# Changing an antibody Fv against an Acinetobacter Fels-1 prophage protein-like target

The target is a Fels-1 Prophage Protein-like family protein from Acinetobacter.

Target sequence: MLSSAVIAKTSSSVYSPAKGVICDKYICADKKGVSKKLTAKYLGTYKANKAFSQGDFDKSAFTLSNGVFCDTKTKLCHVDRYFENGHRSKIDRTTTDRLFKNK

Starting antibody Fv, numbered sequentially along each chain: VH: QITLKESGPTLVKPTQTLTLTCTFSGFSLSLGTIHDSWIRQPPGKALEWLASIRSSGTTHNNPSLKSRLTVTKDTSKNQVVLTMTNMDPVDTATYYCARFNPSRFLPEEGGVWGQGTLVTVSS VL: DIQMTQSPSSLSTSVGDRVTITCRASQGINSDLAWYQQKPGKAPKLLIYAASTLQSGVASRFSGSGSGTDFTFTISSLQPEDVATYFCQQEATRYLTFGQGTKLEIK

Predicted complex (target, then binder):
Amino acid sequence: MLSSAVIAKTSSSVYSPAKGVICDKYICADKKGVSKKLTAKYLGTYKANKAFSQGDFDKSAFTLSNGVFCDTKTKLCHVDRYFENGHRSKIDRTTTDRLFKNK
Amino acid sequence: QITLKESGPTLVKPTQTLTLTCTFSGFSLSLGTIHDSWIRQPPGKALEWLASIRSSGTTHNNPSLKSRLTVTKDTSKNQVVLTMTNMDPVDTATYYCARFNPSRFLPEEGGVWGQGTLVTVSS
Amino acid sequence: DIQMTQSPSSLSTSVGDRVTITCRASQGINSDLAWYQQKPGKAPKLLIYAASTLQSGVASRFSGSGSGTDFTFTISSLQPEDVATYFCQQEATRYLTFGQGTKLEIK
């Protein structure tokens, strides 16, 4: 057999453990943003407590460990968080669809 | 916990090339979000960003310094190197290396600066 | 690139007083702003990142607020060890830029 299904990125940097949920090694988010409950559910209570002990922060806009930036207000994820000439970077369609358009 | 230390000459003559090395020690992560930067501070003046290098090797230089700057890294030695050509007395400053991580969930890897090294450019 | 304008350039006040320092970006940077403390002869120390998030191990008397273009750094009750220069830094672009700093002294 020559063909194996192309395995999705297996380095485990960013993945979807459930419909509408995105995780990296450190946090999980859904369409409402970074979630302590989801992080505890999929990554464990220790990681969730460590990540969420940093004081108050904006859970509605976040950067994943692969550099992809998501904003729940625009419902878009971008290839990185940086502005260039006043504009967001290119849309990351894969992450956007997983997080905001998955039903 | 990561620490950074700058090393290199403290006195250079005008027109010479400055080479500074930033050495990282302690725990180090290989994440695409991390970047290492060179920043300088003339005595009594504001900080000025010089150049950055990401873990991928991608670099960004301050355009006001044009092609005077080269930043490279040697991952086997945990080092980032700045080369700055055609030094002038106005380049006298304390030079820092610093590590940044825009993923806020790894705070021990971002916002960490070396102690700095004063480089004086004079005859 | 994005210019950061910081005010005031220096400030002299008394122990126990509330200190307020402002930083304005030349264009919107959302909350991509950090505040640093720098004592003479020392490296900058990160106090606040993402405009309002306190770095681990930093005293709770330090705080930050704002988004977009206007940002505020506050020391709720000045302590003798807070004598330093404070500056903001934007992280919204690959070209990092810094405020010119505010030198804080005690009367």

All structures and binding effects here are predicted by computer, not measured in a laboratory.

Mutant 1. With heavy-chain F105R and light-chain T53I, the complex is predicted to form less readily than with the starting design. F105 rests against target I27, V34 and F57. Arginine keeps only I27 from this hydrophobic patch, reaching instead for target D24 and the T63 backbone. Isoleucine loses threonine's hydrogen bond to the target D56 backbone, and the antibody shifts position. Neither change is kept.

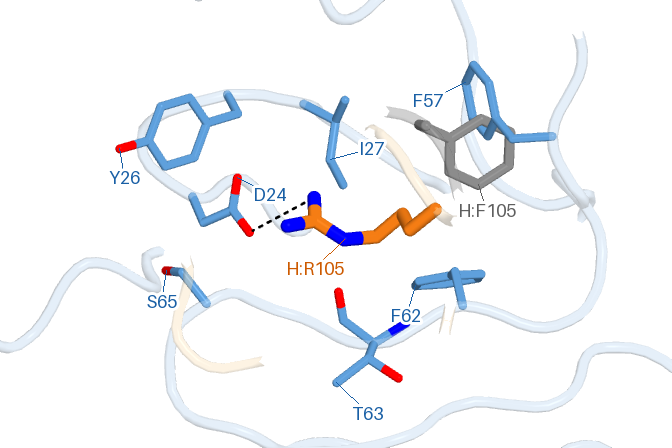
Heavy-chain F105R near target D24, I27 and F57, with the old binder laid onto the new pose; the old side chain is gray, the new one orange and target residues blue. The close-ups each come from a single predicted structure, whose polar contacts are dashed; only those that persist from model to model count as bonds in the text.

Mutant 2. With heavy-chain T33E and R104L plus light-chain T53S, the antibody is expected to bind worse. E33 gains a backbone hydrogen bond with target S65, but position 104 loses its backbone bond to target Q54 and its packing against F57, while S53 lets go of target D56. The losses plausibly outweigh the gain, and the starting design stays.

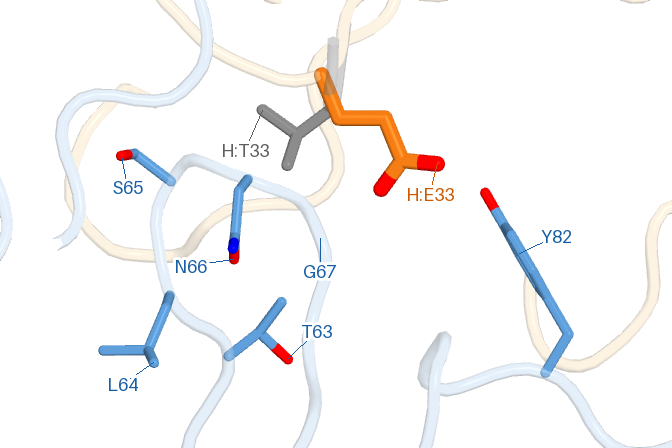
Heavy-chain T33E near target S65 and G67.

Mutant 3. Light-chain Y49G and T53V leave predicted affinity about flat. Hydrogen bonds to target Q54 and the D56 backbone disappear, while valine settles against Q54. Either those bonds contribute little or the new packing compensates. Neither change carries forward.

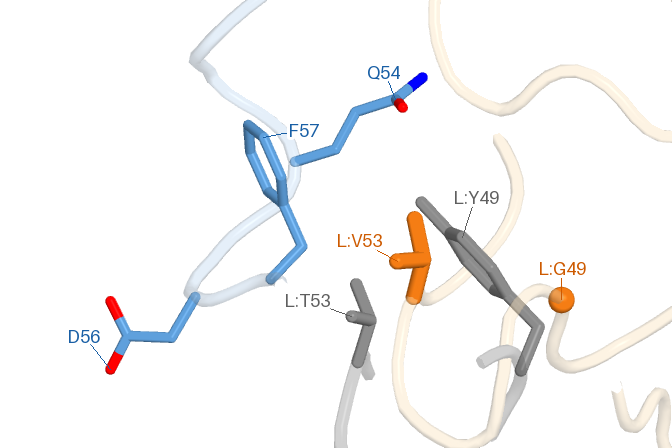
Light-chain T53V and Y49G near target Q54, D56 and F57.

Mutant 4. In the mutant with heavy-chain L106Y and light-chain Q27H, modelled binding is about as strong as before. Tyrosine lies against target Y26 as leucine does, suggesting that either can cover that ring. Light-chain Q27 has hardly any contact to lose. The starting design remains the best design so far.

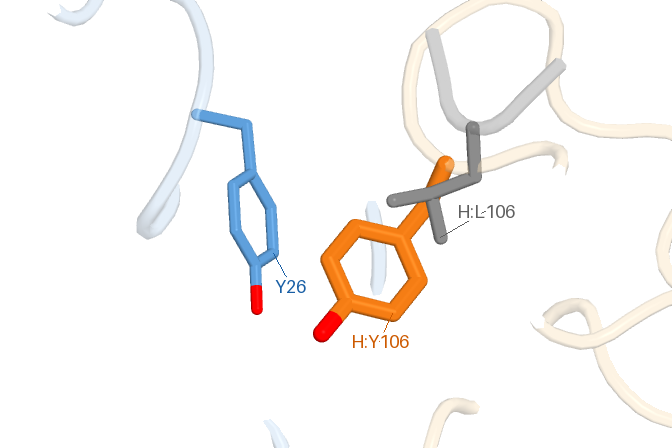
Heavy-chain L106Y beside target Y26.

Mutant 5. The prediction for heavy-chain P102D and light-chain E91D is greatly improved binding. Both old residues touch target R81 without pairing with its positive charge, whereas both aspartates form salt bridges to it. D102 also adds hydrogen bonds to target Y82 and T63. Surrounding the arginine with well-placed acids probably helps, though the two changes cannot be credited separately. This becomes the best design so far.

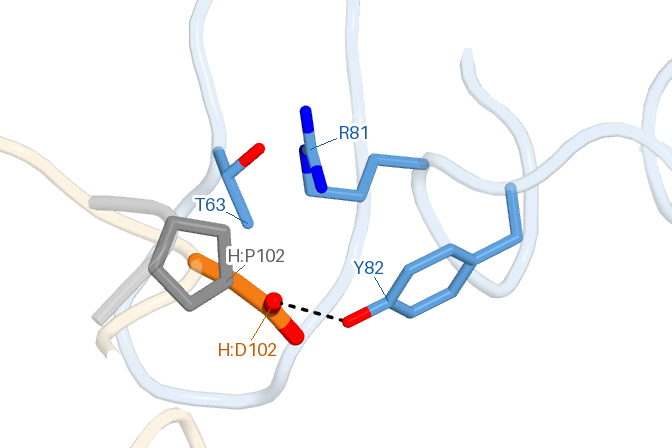
Heavy-chain P102D near target T63, R81 and Y82, with the old binder laid onto the new pose.

Mutant 6. Heavy-chain F105L is computed to be roughly neutral for affinity. Leucine keeps target V34 and F57 but loses I27, so a smaller hydrophobic side chain seems adequate here. Elsewhere, heavy-chain L31 gains contact with target Y26 and heavy-chain D102 loses its salt bridge. F105 stays.

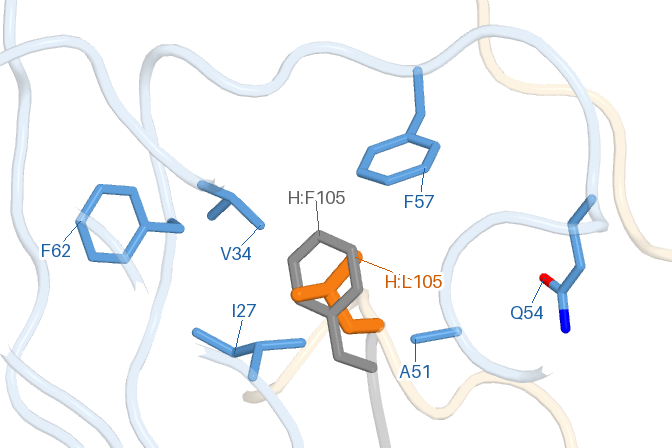
Heavy-chain F105L near target I27, V34 and F57.

Mutant 7. If the antibody takes on heavy-chain F27L, the complex is predicted to form about as readily. Phenylalanine touches target A8 and leucine makes no lasting contact, which suggests this packing is dispensable. The change is not kept.

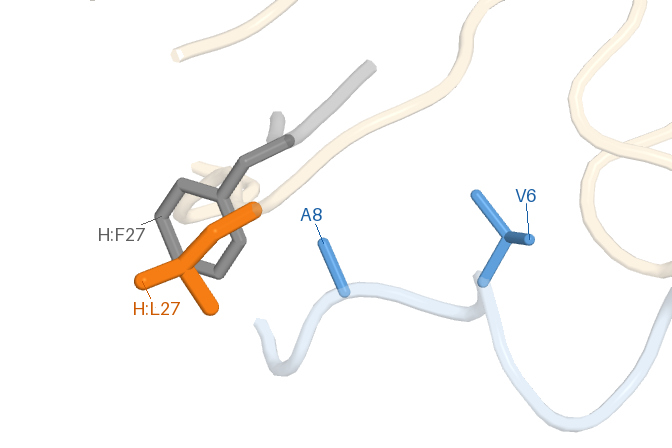
Heavy-chain F27L near target V6 and A8.

Mutant 8. With heavy-chain S28V in place, expected binding is much the same. The backbone hydrogen bond with target V6 persists and another forms with A8. Extra contact near the start of the target chain appears to add little, and mutant 5 remains the best design so far.

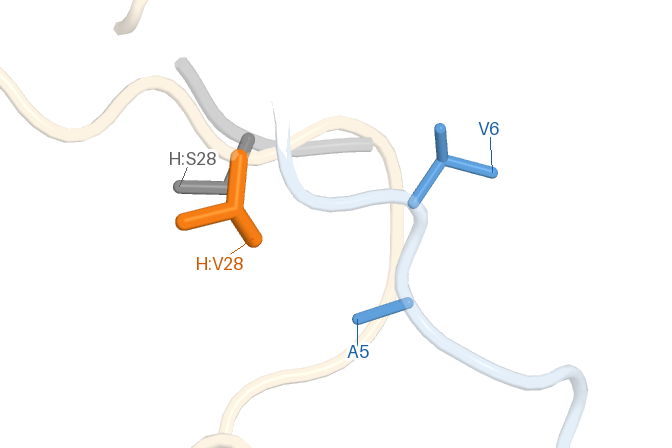
Heavy-chain S28V near target A5 and V6.

Mutant 9. Heavy-chain S30F and R104L with light-chain D91E send predicted affinity sharply down. Glutamate keeps the backbone bond to target R81 but loses the salt bridge, suggesting that length matters as well as charge. L104 again lacks the bond to target Q54, while position 30 only grazes the target either way. All three changes are dropped.

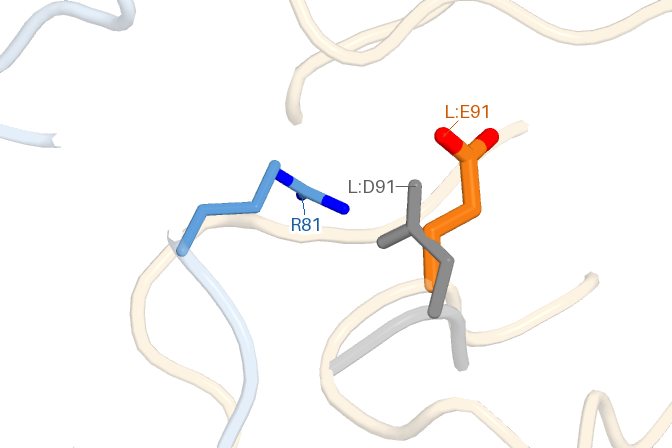
Light-chain D91E beside target R81.

Mutant 10. With heavy-chain D102L and light-chain D91S, modelled binding is far weaker than in the best design so far. Both positions still touch target R81, but neither can offer a salt bridge. Hydrogen bonds to target Y82 and T63 also go, and the antibody shifts. Contact alone seems a poor substitute for this polar network, and both aspartates stay.

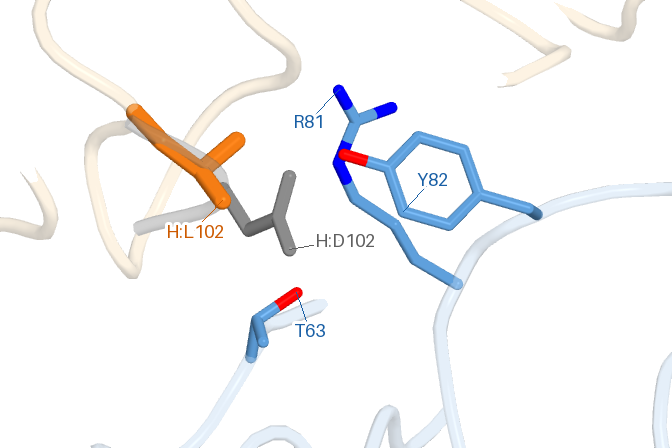
Heavy-chain D102L near target T63, R81 and Y82.

Mutant 11. For heavy-chain T33S and R104I plus light-chain D32Y, the prediction is improved binding. Where threonine simply rests against target S65, the smaller serine adds hydrogen bonds, as does neighboring heavy-chain G32. I104 keeps the backbone bond to target Q54 and adds packing against F57. Light-chain Y32 trades a salt bridge with target R81 for packing against R81 and F83 and a hydrogen bond to R88. All three carry forward, their individual shares unknown.

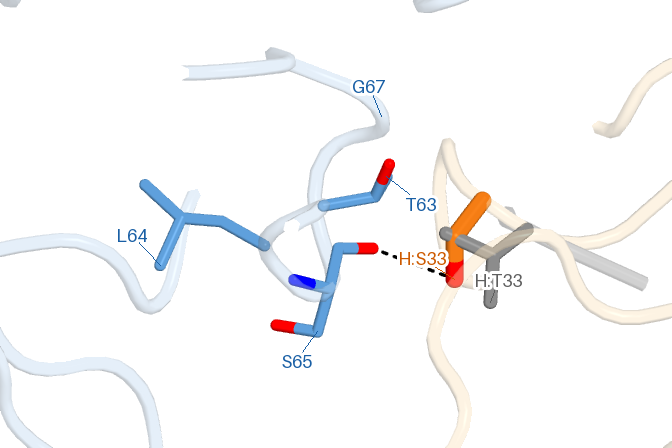
Heavy-chain T33S near target L64, S65 and G67.

Mutant 12. Light-chain T53L is computed to enhance affinity. Threonine's hydrogen bond to the target D56 backbone gives way to packing against target G55 and F57, and heavy-chain D102 gains a backbone bond to target R81. Covering the aromatic ring with a nonpolar side chain may be worth more than the lost bond. This is now the best design so far.

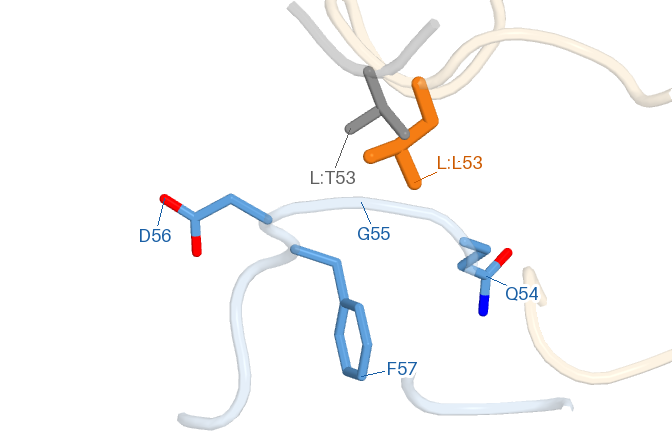
Light-chain T53L near target G55, D56 and F57.

Mutant 13. With heavy-chain D102N and S103Y, the complex is predicted to form about as readily. Asparagine loses the salt bridge to target R81 but still bonds to Y82. Tyrosine exchanges serine's bond to target T63 for one to D24 and packs more widely, while heavy-chain S33 releases target S65. Gains and losses may cancel, and neither change is kept.

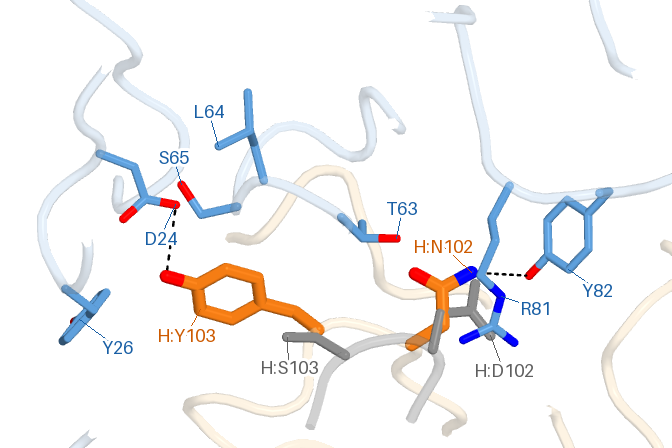
Heavy-chain S103Y and D102N near target D24, T63, R81 and Y82.

Mutant 14. Carrying heavy-chain H35Y and G110M plus light-chain L53I, the antibody is expected to bind about the same. Position 35 loses its hydrogen bond to target Y82, position 110 stays out of contact, and I53 keeps target F57 but not G55. Salt bridges from heavy-chain D102 to target R81 and light-chain R94 to target E84 also vanish. The contacts do not explain why this costs so little. Mutant 12 stands.

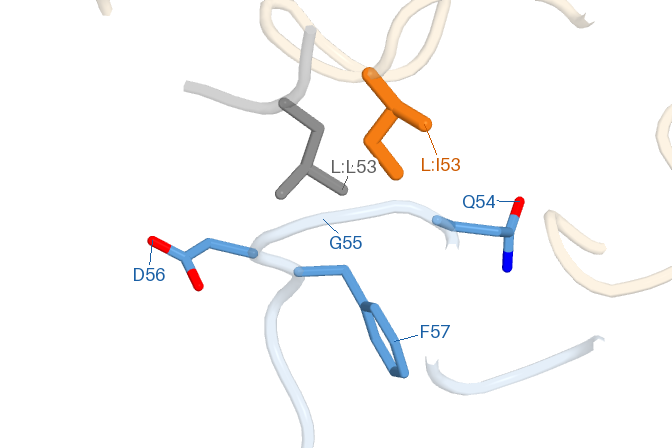
Light-chain L53I near target G55 and F57.

Mutant 15. Heavy-chain I104L with light-chain N30M and L53G lowers predicted affinity. Methionine touches target F83 as asparagine does, but glycine has no side chain to cover target G55 and F57. L104 once more loses the bond to target Q54 and only brushes F57. Less packing around that ring is a likely cause, and the changes are dropped.

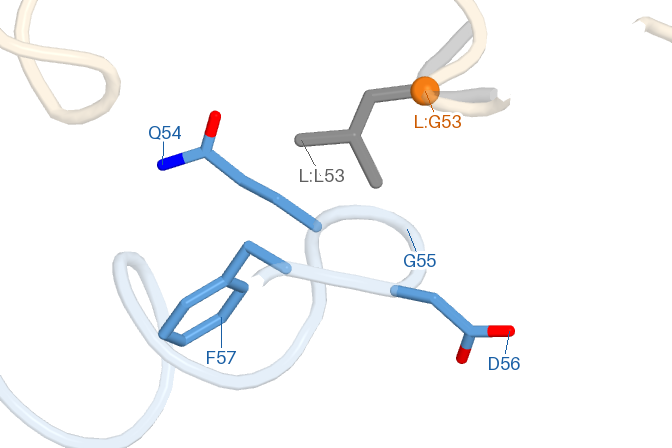
Light-chain L53G near target G55, D56 and F57.

Mutant 16. In the heavy-chain S103I mutant, modelled binding is weaker. Isoleucine touches target L64 and S65 but loses serine's hydrogen bond to the T63 backbone. Heavy-chain I104 also loses its bond to target Q54, and F105 its contact with target V34. Unlike tyrosine, this branched side chain offers no replacement hydrogen bond, and it may distort the loop. Serine stays.

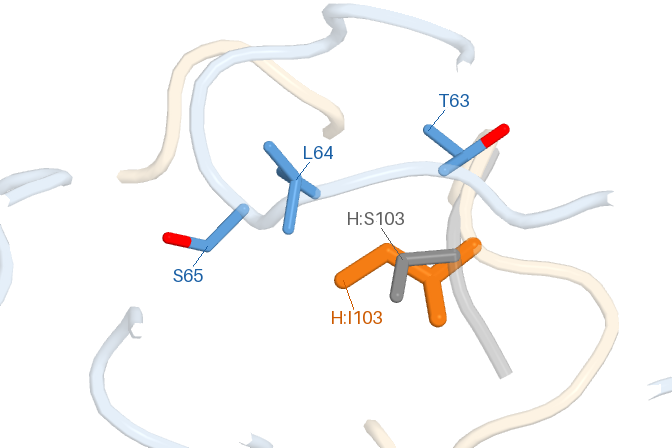
Heavy-chain S103I near target T63, L64 and S65.

Mutant 17. The prediction for heavy-chain N101R and F105Y with light-chain A92Q is severely impaired binding. R101 gains a backbone bond to target R81, and Q92 adds packing against target F83. However, Y105 leaves target V34 and F57 for Y26, perhaps because its hydroxyl suits the hydrophobic patch poorly. Heavy-chain G32 and S33 also lose bonds to target S65. Nothing carries forward.

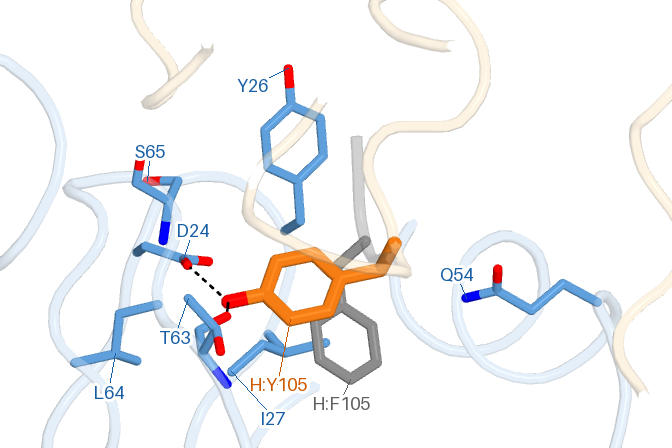
Heavy-chain F105Y near target Y26, I27 and S65.

Mutant 18. Heavy-chain R54L and F105Y with light-chain L53Y are computed to reduce affinity greatly. R54 has little contact to lose, and Y53 gains hydrogen bonds to the target D56 and F57 backbone. Y105 keeps target F57 this time but again loses V34, and the same bonds to target S65 break. The repetition casts suspicion on F105Y, though no mutant isolates it. These changes are dropped too.

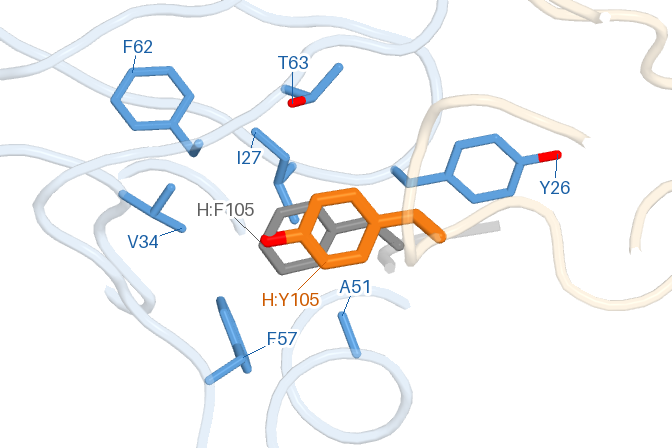
Heavy-chain F105Y near target Y26, I27, V34 and F57.

The best design overall is mutant 12, predicted to bind far better than the start, with a confidently modelled interface. It carries heavy-chain T33S, P102D and R104I, and light-chain D32Y, T53L and E91D.

Final sequence: VH: QITLKESGPTLVKPTQTLTLTCTFSGFSLSLGSIHDSWIRQPPGKALEWLASIRSSGTTHNNPSLKSRLTVTKDTSKNQVVLTMTNMDPVDTATYYCARFNDSIFLPEEGGVWGQGTLVTVSS VL: DIQMTQSPSSLSTSVGDRVTITCRASQGINSYLAWYQQKPGKAPKLLIYAASLLQSGVASRFSGSGSGTDFTFTISSLQPEDVATYFCQQDATRYLTFGQGTKLEIK

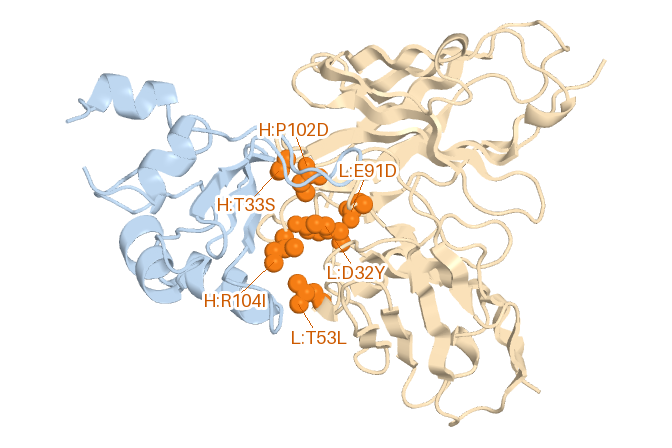
The whole final complex, with the target pale blue, the binder pale orange and side chains that differ from the start as orange spheres.

The predictions favor short acidic side chains around target R81, at light-chain 91 and heavy-chain 102. The salt bridge from 91 looks the harder one to spare, since several neutral mutants lose the one from 102. Nearby, light-chain Y32 packs against R81, and light-chain R94 pairs with target D80 and E84.

Around target F57, they favor hydrophobic residues: phenylalanine or leucine at heavy-chain 105, isoleucine at heavy-chain 104, and leucine or possibly isoleucine at light-chain 53. Along target T63 to S65, serines at heavy-chain 103 and 33 supply hydrogen bonds to the backbone.

They argue against isoleucine at heavy-chain 103. With less certainty, because these changes come only in combinations, they also disfavor arginine or tyrosine at heavy-chain 105, leucine at heavy-chain 102 or 104, glutamate or serine at light-chain 91, and glycine at light-chain 53.